Design review: a nanobody against a Burkholderia DUF7079 family protein

The target was a DUF7079 family protein from Burkholderia sp. Ac-20379, and the sequence used may be a single domain of it. The site was a largely helical surface, with a hydrophobic patch bordered by charged side chains and a loop.

Target sequence: MRSARSGGLSDLNTPMNTATREFVWAIMSEFFVDTEIDYDAEAAKLARFPEDALRTIFFEDVAPVCGPNLLTPIPPIWLGFDTRALVAAIHLQRAKCERSLTSRLRHRAAVCYYRLRLGGVWKDVAAALERARPPAP

Starting nanobody (VHH) sequence: EVQLQASGGGLVQAGGSLRLSCAASRSTLDFFFMGWYRQAPGKQRELVASILDSGITYYPDSVKGRFAISRDNAENTVYLQMNSLKPEDTAVYYCNTDLGRRNNFWGQGTQVTVSS

Predicted complex (target, then binder):
């Protein structure tokens, strides 16, 4: 009787299988390099995904790994992140949080910190996503 | 600067197959992102296949299982294999690449027309 509601919510979360999530991580890392980035070009690659899901991924998955690059006086990454190393680092961080309360607490603190420090970067990303979003059917 | 030459389009019956090619003027090993987009008249351009330097691929649900992107680094060419084609796949197809610094580079489009 009432499974259609659950299926709808699952459908919004289901399109982010592992390969798709790794694609999103790699594209999002481009917003953390210290060089001029074509925000519209990168956001266009992501615009089909729900903005709330992208915001969560940005702050919870990508920023804890890539955020230090933007917040050091001399950022070491200005051409682009090594995609394989980036994906591996995010998977490792997620696995640590699954196994350790201390890691979860440290991660939550990091997420809070990056939401404060990188909110402006996210605002620019969100504006580019809005510009790239397909018209409603 | 990268020059991209897309080819392989044409007219095909529904259920048929086509393989698009995108020849690059420099080594495809240098590319962060290689993708195929399509644009039908009156619609926005949409990404239909991509492959990253890491080998990670992405396909939207509309083409997943029917389209396959690949690269041949010896030929500096990226391919899009399109199977089980439908009339809604009719569009101009463009290849695109990103070196991981800033600018996107685009090939000229190749027309794919799928008749019912």
């Amino acid at each position: 009787m009432r499974s259609a509601r659950s299926g709808g919510l699952s459908d919004l979360n289901t399109p982010m299988n592992t390969a798709t999530r790794e694609f999103v991580w790699a594209i999002m890392s481009e917003f953390f390099v210290d060089t001029e980035i074509d925000y519209d070009a990168e956001a266009a690659k992501l615009a089909r995904f729900p903005e709330d899901a992208l915001r969560t991924i940005f702050f919870e998955d990508v920023a804890p790994v890539c955020g230090p690059n933007l917040l050091t006086p001399i950022p070491p990454i200005w051409l682009g992140f090594d995609t394989r190393a980036l994906v591996a680092a995010i998977h490792l961080q997620r696995a640590k949080c699954e196994r350790s309360l201390t890691s979860r607490l440290r991660h939550r603190a990091a997420v809070c910190y990056y939401r404060l420090r990188l909110g402006g970067v996210w605002k620019d990303v969100a504006a580019a996503l809005e510009r790239a979003r397909p018209p409603a059917p | 600067e990268v020059q991209l030459q897309a080819s392989g389009g044409g007219l095909v019956q529904a259920g048929g197959s086509l393989r698009l090619s995108c020849a690059a003027s420099r080594s495809t090993l240098d590319f962060f992102f290689m993708g195929w987009y399509r644009q039908a008249p009156g619609k926005q351009r949409e990404l239909v296949a991509s492959i990253l330097d890491s080998g990670i691929t992405y396909y939207p649900d509309s083409v997943k299982g029917r389209f396959a992107i690949s690269r041949d680094n010896a030929e500096n060419t990226v391919y899009l294999q399109m199977n089980s084609l439908k009339p809604e796949d009719t569009a101009v197809y463009y290849c695109n690449t990103d070196l991981g610094r800033r600018n996107n580079f685009w090939g000229q489009g190749t027309q794919v027309t799928v008749s019912s």

All structures and binding outcomes here were predicted by computer, not measured. Residues are numbered sequentially along each chain, without an antibody numbering scheme, and every substitution is in the binder.

In the starting model, binder F33 in CDR1 and L52, I56 and Y58 in CDR2 gathered around target F23, while binder F32 lay against target I27 and E30. Binder D53 and S54 met target T83 and R84. In CDR3, binder D98 and R102 formed salt bridges with target K45 and E36, respectively.

1. I56T/D98S/G100R/R101G made predicted binding stronger than in the starting design. Binder R101 had rested on target L79, whereas the new R100 hydrogen-bonded to the backbone of target F81. D98S gave up the salt bridge to target K45 but also removed an acid from beside target E42. The smaller T56 met target A19 in place of E22 and F23. Elsewhere, binder P60 gained contact with target R48, and binder R102 lost its salt bridge. The relocated arginine may have anchored the target loop better, though no substitution was isolated. This candidate became the current lead.

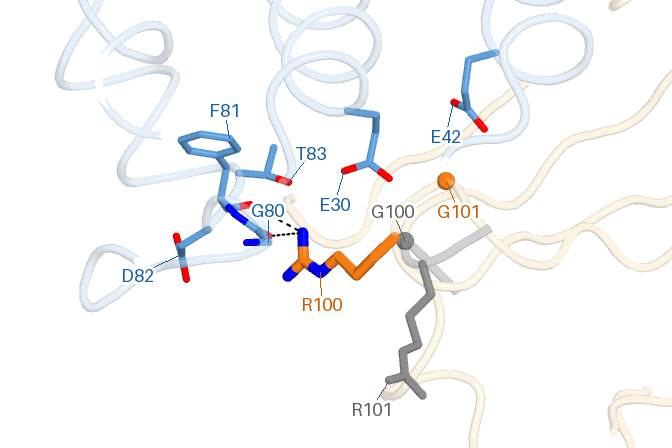
R101G and G100R near target E30, G80 and F81, with the old binder laid onto the new pose, old side chains in gray, new ones in orange and target residues in blue. Throughout, dashed lines are the polar contacts of just the one model drawn; the discussion ignores those that don't recur across predictions.

2. F32W/L52F/Y58P/G101K was predicted to be very harmful, and no reliable pose emerged. In the current lead, binder F32 fitted against target A26, I27 and E30, L52 against target F23, and Y58 across target T20, F23, R48 and F49. Larger rings may have crowded this patch, while proline removed the tyrosine ring and could have distorted the backbone.

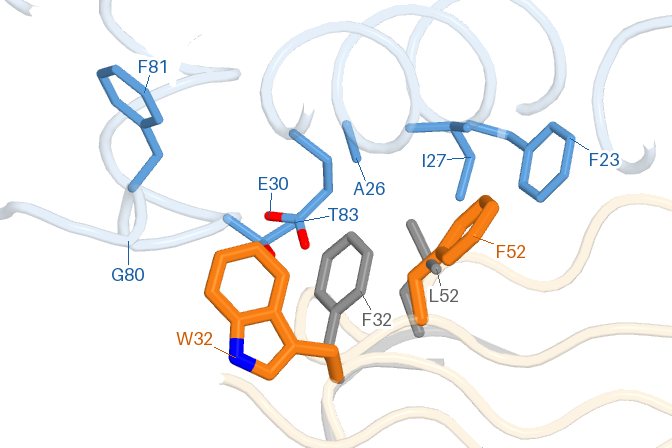
F32W and L52F, overlaid on the lead's pose near target F23, A26, I27 and E30.

3. T28I/M34T left predicted binding about the same. Neither CDR1 position made a lasting contact with the target before or after, which was consistent with a harmless change. The pair was not carried forward from this candidate.

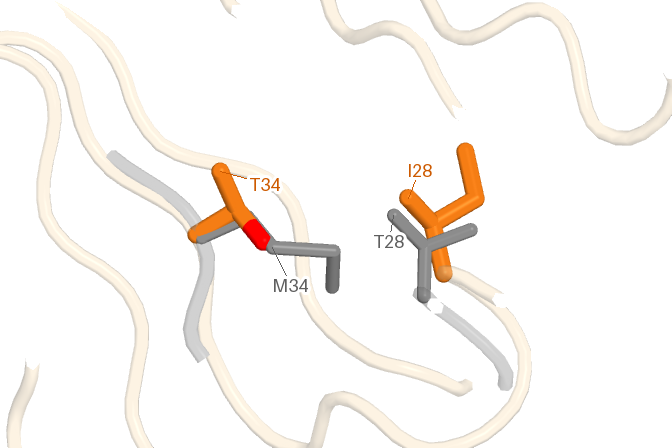
T28I and M34T, with no target residue near enough to draw.

4. With L52S/Y58R, the modelled interaction got much weaker, and the binder could not be placed with confidence. Both original side chains had covered target F23. Serine offered little nonpolar surface, and arginine put a positive charge where tyrosine had hydrogen-bonded to target R48, so either could have been responsible.

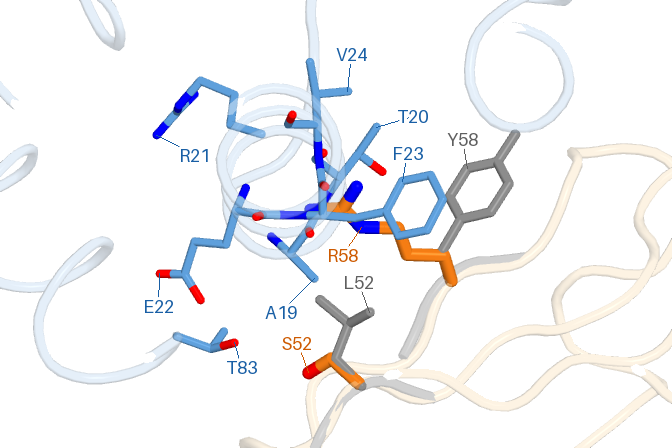
Y58R and L52S, overlaid on the lead's pose near target T20, E22 and F23.

5. Predicted binding was far weaker for F32Y/T57M. Binder Y32 kept contact with target I27 and E30 but lost A26, while M57 only grazed target A19, as threonine had. The added hydroxyl may have suited the nonpolar patch poorly, but so small a change in contacts did not explain so large a drop.

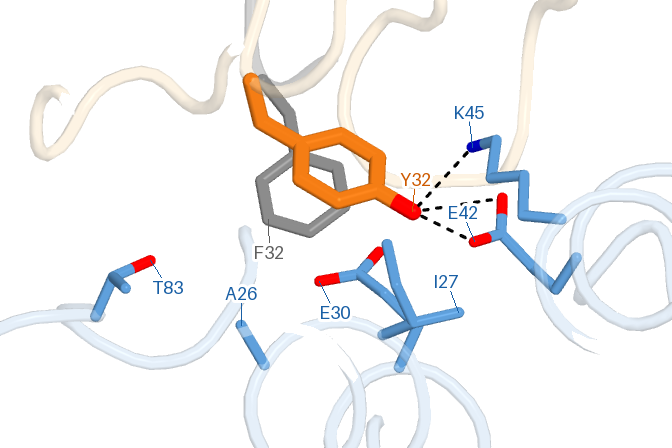
F32Y beside target A26, I27 and E30.

6. D53S/Y58H/S98Y/G101N weakened the modelled interaction greatly and gave no dependable pose. It replaced both the aspartate that hydrogen-bonded to target T83 and the tyrosine that lay over target F23 and F49. Histidine, smaller and more polar, may have covered that surface less well. Binder positions 98 and 101 had made only glancing contacts, and the effect of enlarging them could not be separated out.

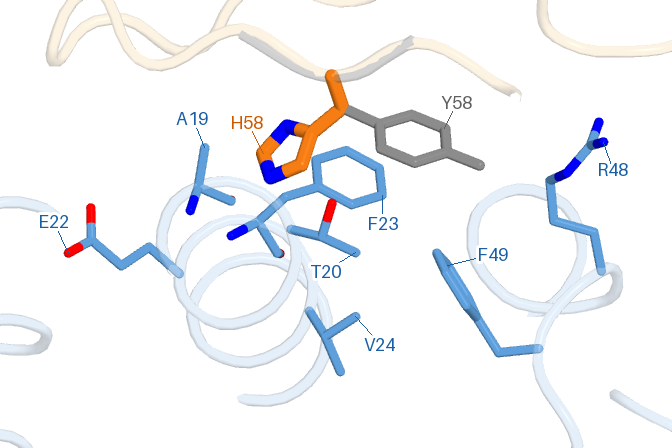
Y58H, overlaid on the lead's pose among target T20, F23, R48 and F49.

7. D53P/T56V/S98Y/R100Q was predicted to be strongly harmful. With no trustworthy pose, only the old contacts offered clues. Proline could not reproduce a side-chain hydrogen bond from binder D53 to target T83, and glutamine lacked the reach and charge of binder R100, which had bonded to the backbone of target F81. The hold on that stretch of the target may have loosened from both sides.

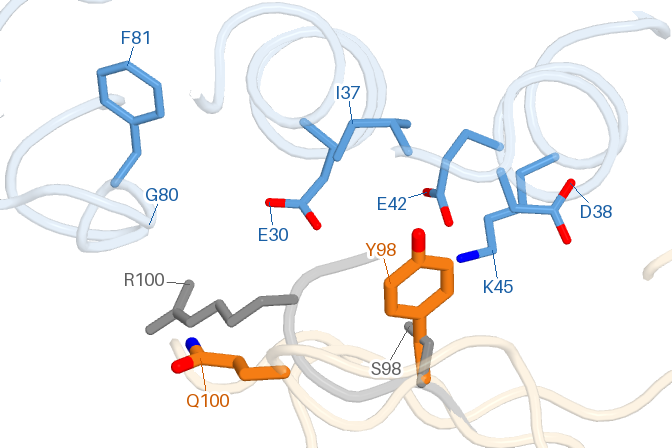
R100Q and S98Y, overlaid on the lead's pose near target E30, K45 and F81.

8. For D53Y/N104Y, predicted binding was much weaker and the pose uncertain. A bulky ring replaced the short aspartate at target T83, and another replaced an asparagine that had only brushed target A41, E42 and K45. Loss of the hydrogen bond and crowding at either position were both plausible causes.

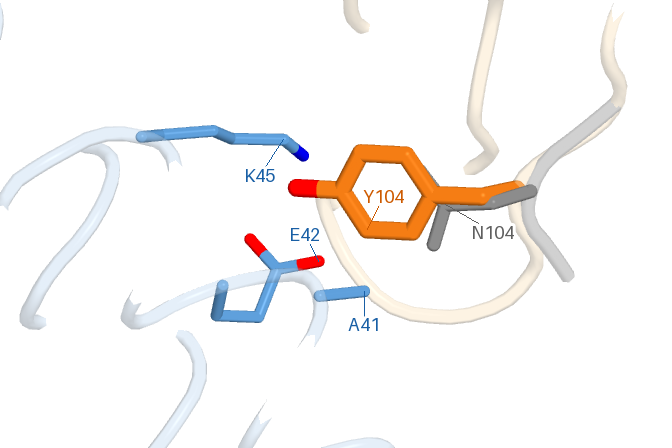
N104Y, overlaid on the lead's pose beside target A41, E42 and K45.

9. F32V/T57S/G101S/R102V made the modelled interaction far weaker, leaving no settled pose. Of the replaced residues, only binder F32 had been in close contact, and valine was probably too short to span target A26, I27 and E30. R102V also removed a positive charge from the vicinity of target E30, E36 and D38.

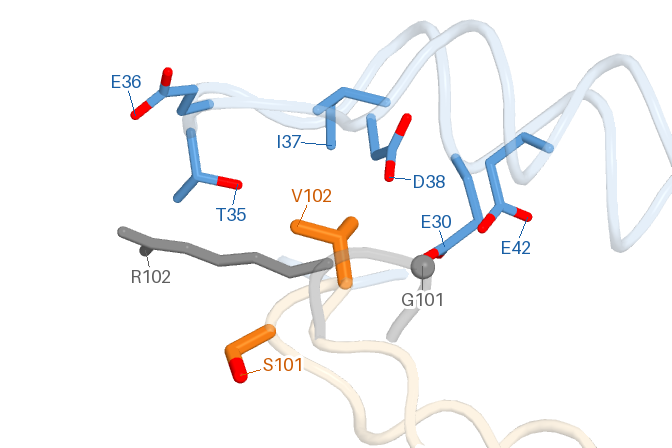
G101S and R102V, overlaid on the lead's pose near target E30, E36 and D38.

10. M34T/T57L/L99I/N103G was predicted to be helpful. Binder position 57 still only skimmed target A19, and the other three had no persistent target contact before or after. The differences appeared elsewhere: binder R100 gained a salt bridge with target E30, and binder T56 lost its contact with target A19. The benefit may have been indirect, perhaps through a CDR3 shape that presented the arginine better. All four substitutions passed into the current lead.

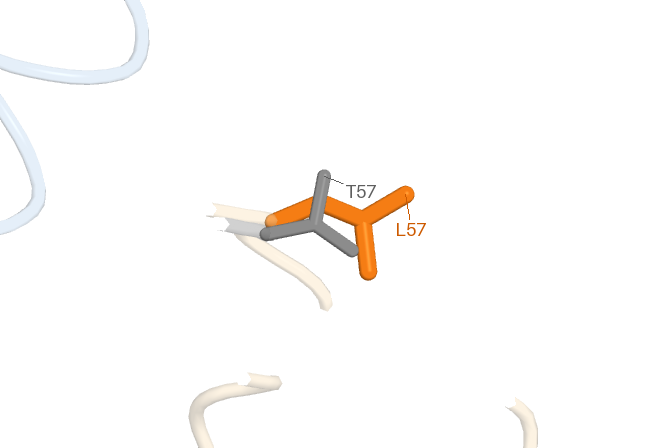
T57L, with no target residue close enough to show.

11. Predicted binding became much weaker with F33Y/L57N. Binder Y33 kept the phenylalanine's contacts with target F23 and K45 and added I27. N57 lost the faint contact with target A19, and binder P60 came away from target R48. Burying a hydroxyl or shifting CDR2 might have been costly, but the contacts did not settle the cause.

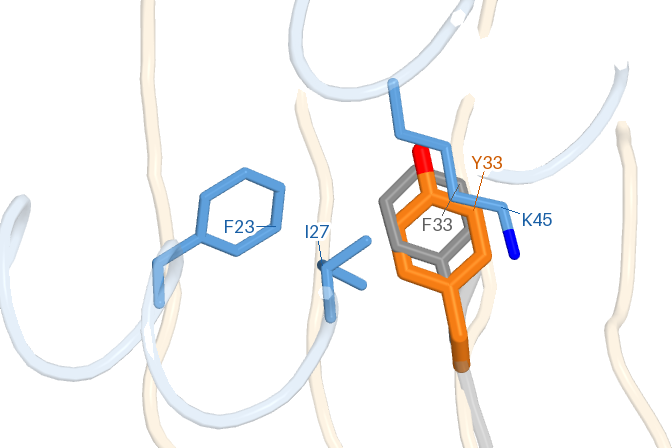
F33Y among target F23, I27 and K45.

12. L52I/S54F was predicted to do considerable harm, and no pose was reliable. Binder S54 had sat close against target T83 and R84, with a backbone hydrogen bond to the latter, so there may have been no room for a phenyl ring. Isoleucine kept binder position 52 hydrophobic but changed the shape offered to target F23.

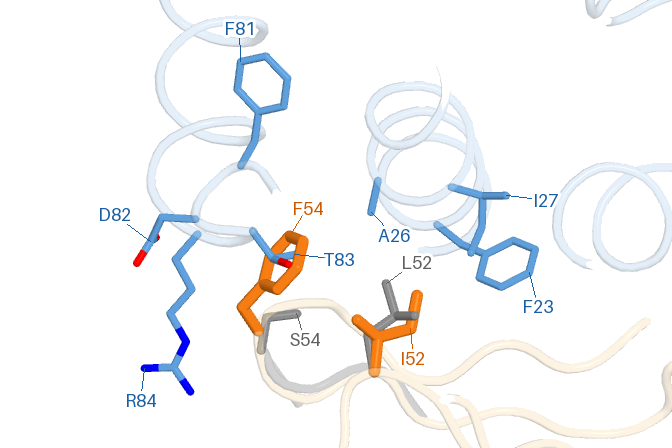
S54F and L52I, overlaid on the lead's pose near target F23, T83 and R84.

13. The modelled interaction got far weaker with F33L/D53E/L57V/N104G, and the binder's placement was doubtful. F33L removed the ring that had lain against target F23 and K45. D53E kept the charge but lengthened the side chain, possibly spoiling the hydrogen bond to target T83. The other two positions had been peripheral, though their substitutions could have contributed.

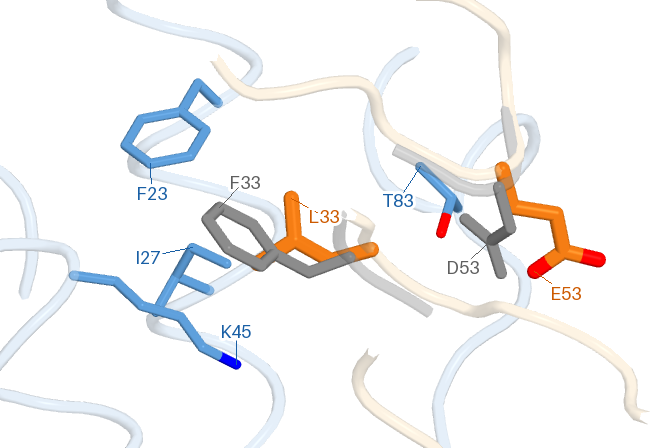
F33L and D53E with target F23, I27, K45 and T83.

14. T28I/S98E gave stronger predicted binding. The hydrogen bond from binder S98 to target K45 became a salt bridge, although E98 also lay near the like charges of target E30 and E42. Binder T56 regained target A19, while binder S54 lost its packing against target R84 and binder Y58 lost its contacts with target R48. I28 stayed out of contact and had been part of a neutral pair in candidate 3, making glutamate the likelier contributor. The starting aspartate had also bridged to target K45, so reach or surroundings may have mattered as well as charge. Both substitutions were kept in the current lead.

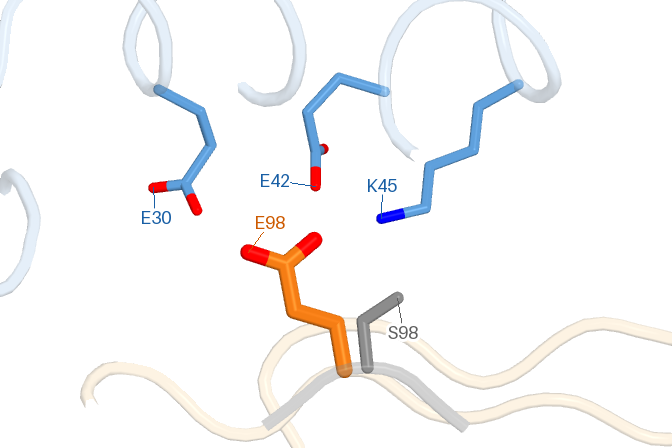
S98E near target E30, E42 and K45.

15. F32K/F33V was predicted to be harmful. Binder K32 formed a salt bridge with target E30 but gave up A26 and I27, and V33 touched target I27 instead of F23 and K45. The surrounding contacts rearranged: binder L47 and S50 met target F23 as binder T56 left it, and binder R100 lost its bonds to target E30 and T83. The new charge pair apparently did not make up for the lost rings and arginine contacts.

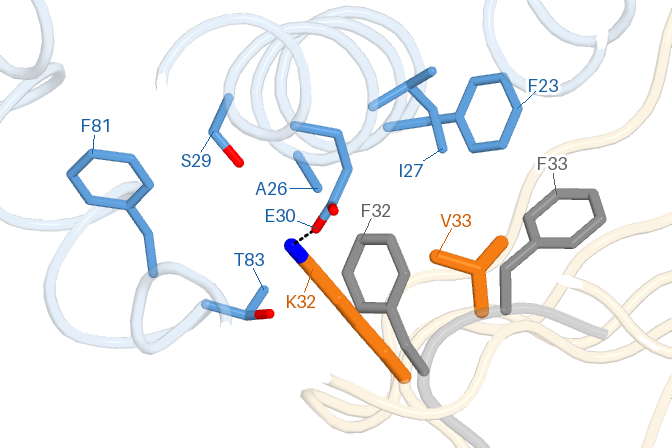
F32K and F33V beside target F23, A26, I27 and E30.

16. With F32Y/F33E/Y58T/E98Y, predicted binding was far weaker. Each new side chain found a polar partner: Y32 the backbone of target A26, E33 target K45, T58 target R48, and Y98 target E30. However, binder position 33 lost target F23, position 58 lost target T20 and F49, and R100 lost its hydrogen bond to target T83. This suggested that polar bonds were a poor exchange for aromatic cover of the hydrophobic patch.

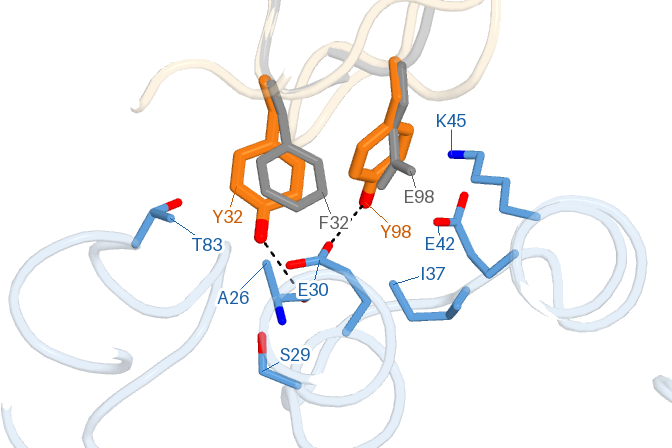
F32Y and E98Y near target A26, E30, E42 and K45.

17. D53Y/N104R made the modelled interaction much weaker and yielded no credible pose. In the current lead, binder N104 rested on target A41 and hydrogen-bonded to target K45, whose charge could have repelled an arginine. D53Y again replaced the partner of target T83. Its presence in candidate 8 made it a suspect, but position 104 had changed both times.

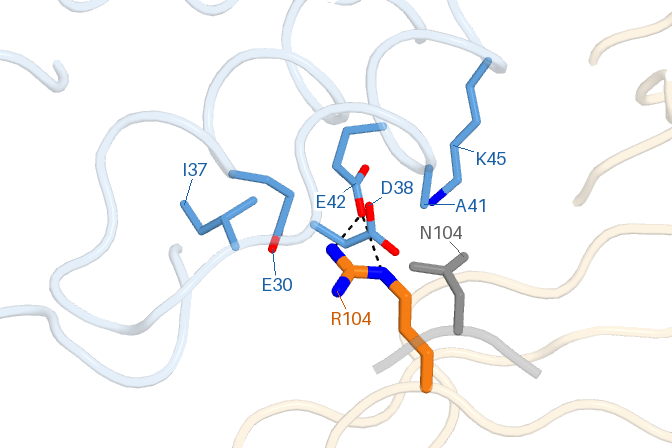
N104R, overlaid on the lead's pose near target A41, E42 and K45.

The best design was candidate 14, which combined the substitutions of candidates 1, 10 and 14 and differed from the start by T28I/M34T/I56T/T57L/D98E/L99I/G100R/R101G/N103G. Its predicted binding was far stronger than that of the starting nanobody, and its interface was modelled with confidence.

Final sequence: EVQLQASGGGLVQAGGSLRLSCAASRSILDFFFTGWYRQAPGKQRELVASILDSGTLYYPDSVKGRFAISRDNAENTVYLQMNSLKPEDTAVYYCNTEIRGRGNFWGQGTQVTVSS

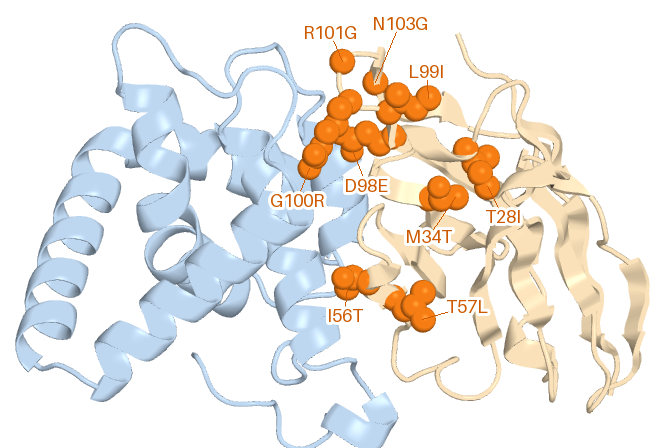
The whole final complex, with the target in pale blue, the binder in pale orange and side chains that differ from the start as orange spheres.

The predictions favored an aromatic and hydrophobic core over the target's nonpolar patch: binder F32 on target A26, I27 and E30, F33 on target F23 and K45, L52 on target F23, and Y58 on target T20, F23 and F49. Short polar side chains suited the margins, with binder D53 and S54 at target T83 and binder T56 at target A19, E22 and F23. Binder framework residues Q44 and P60 added contacts with target P134 and R48, respectively.

In CDR3, the predictions favored an arginine at position 100, long enough to pair with target E30 and engage the target stretch from L79 to T83. They also favored binder E98 and N104 as partners for target K45. Binder positions 28, 34, 57, 99 and 103, with little or no target contact, accepted some change.

Every candidate that altered binder F32, F33, L52, D53, S54, Y58 or N104 had weaker predicted binding, although none changed one of them alone. On that evidence, the changes to avoid were shrinking the core rings or making them more polar, placing bulky side chains beside target T83, and trading cover of target F23 for extra hydrogen bonds or salt bridges.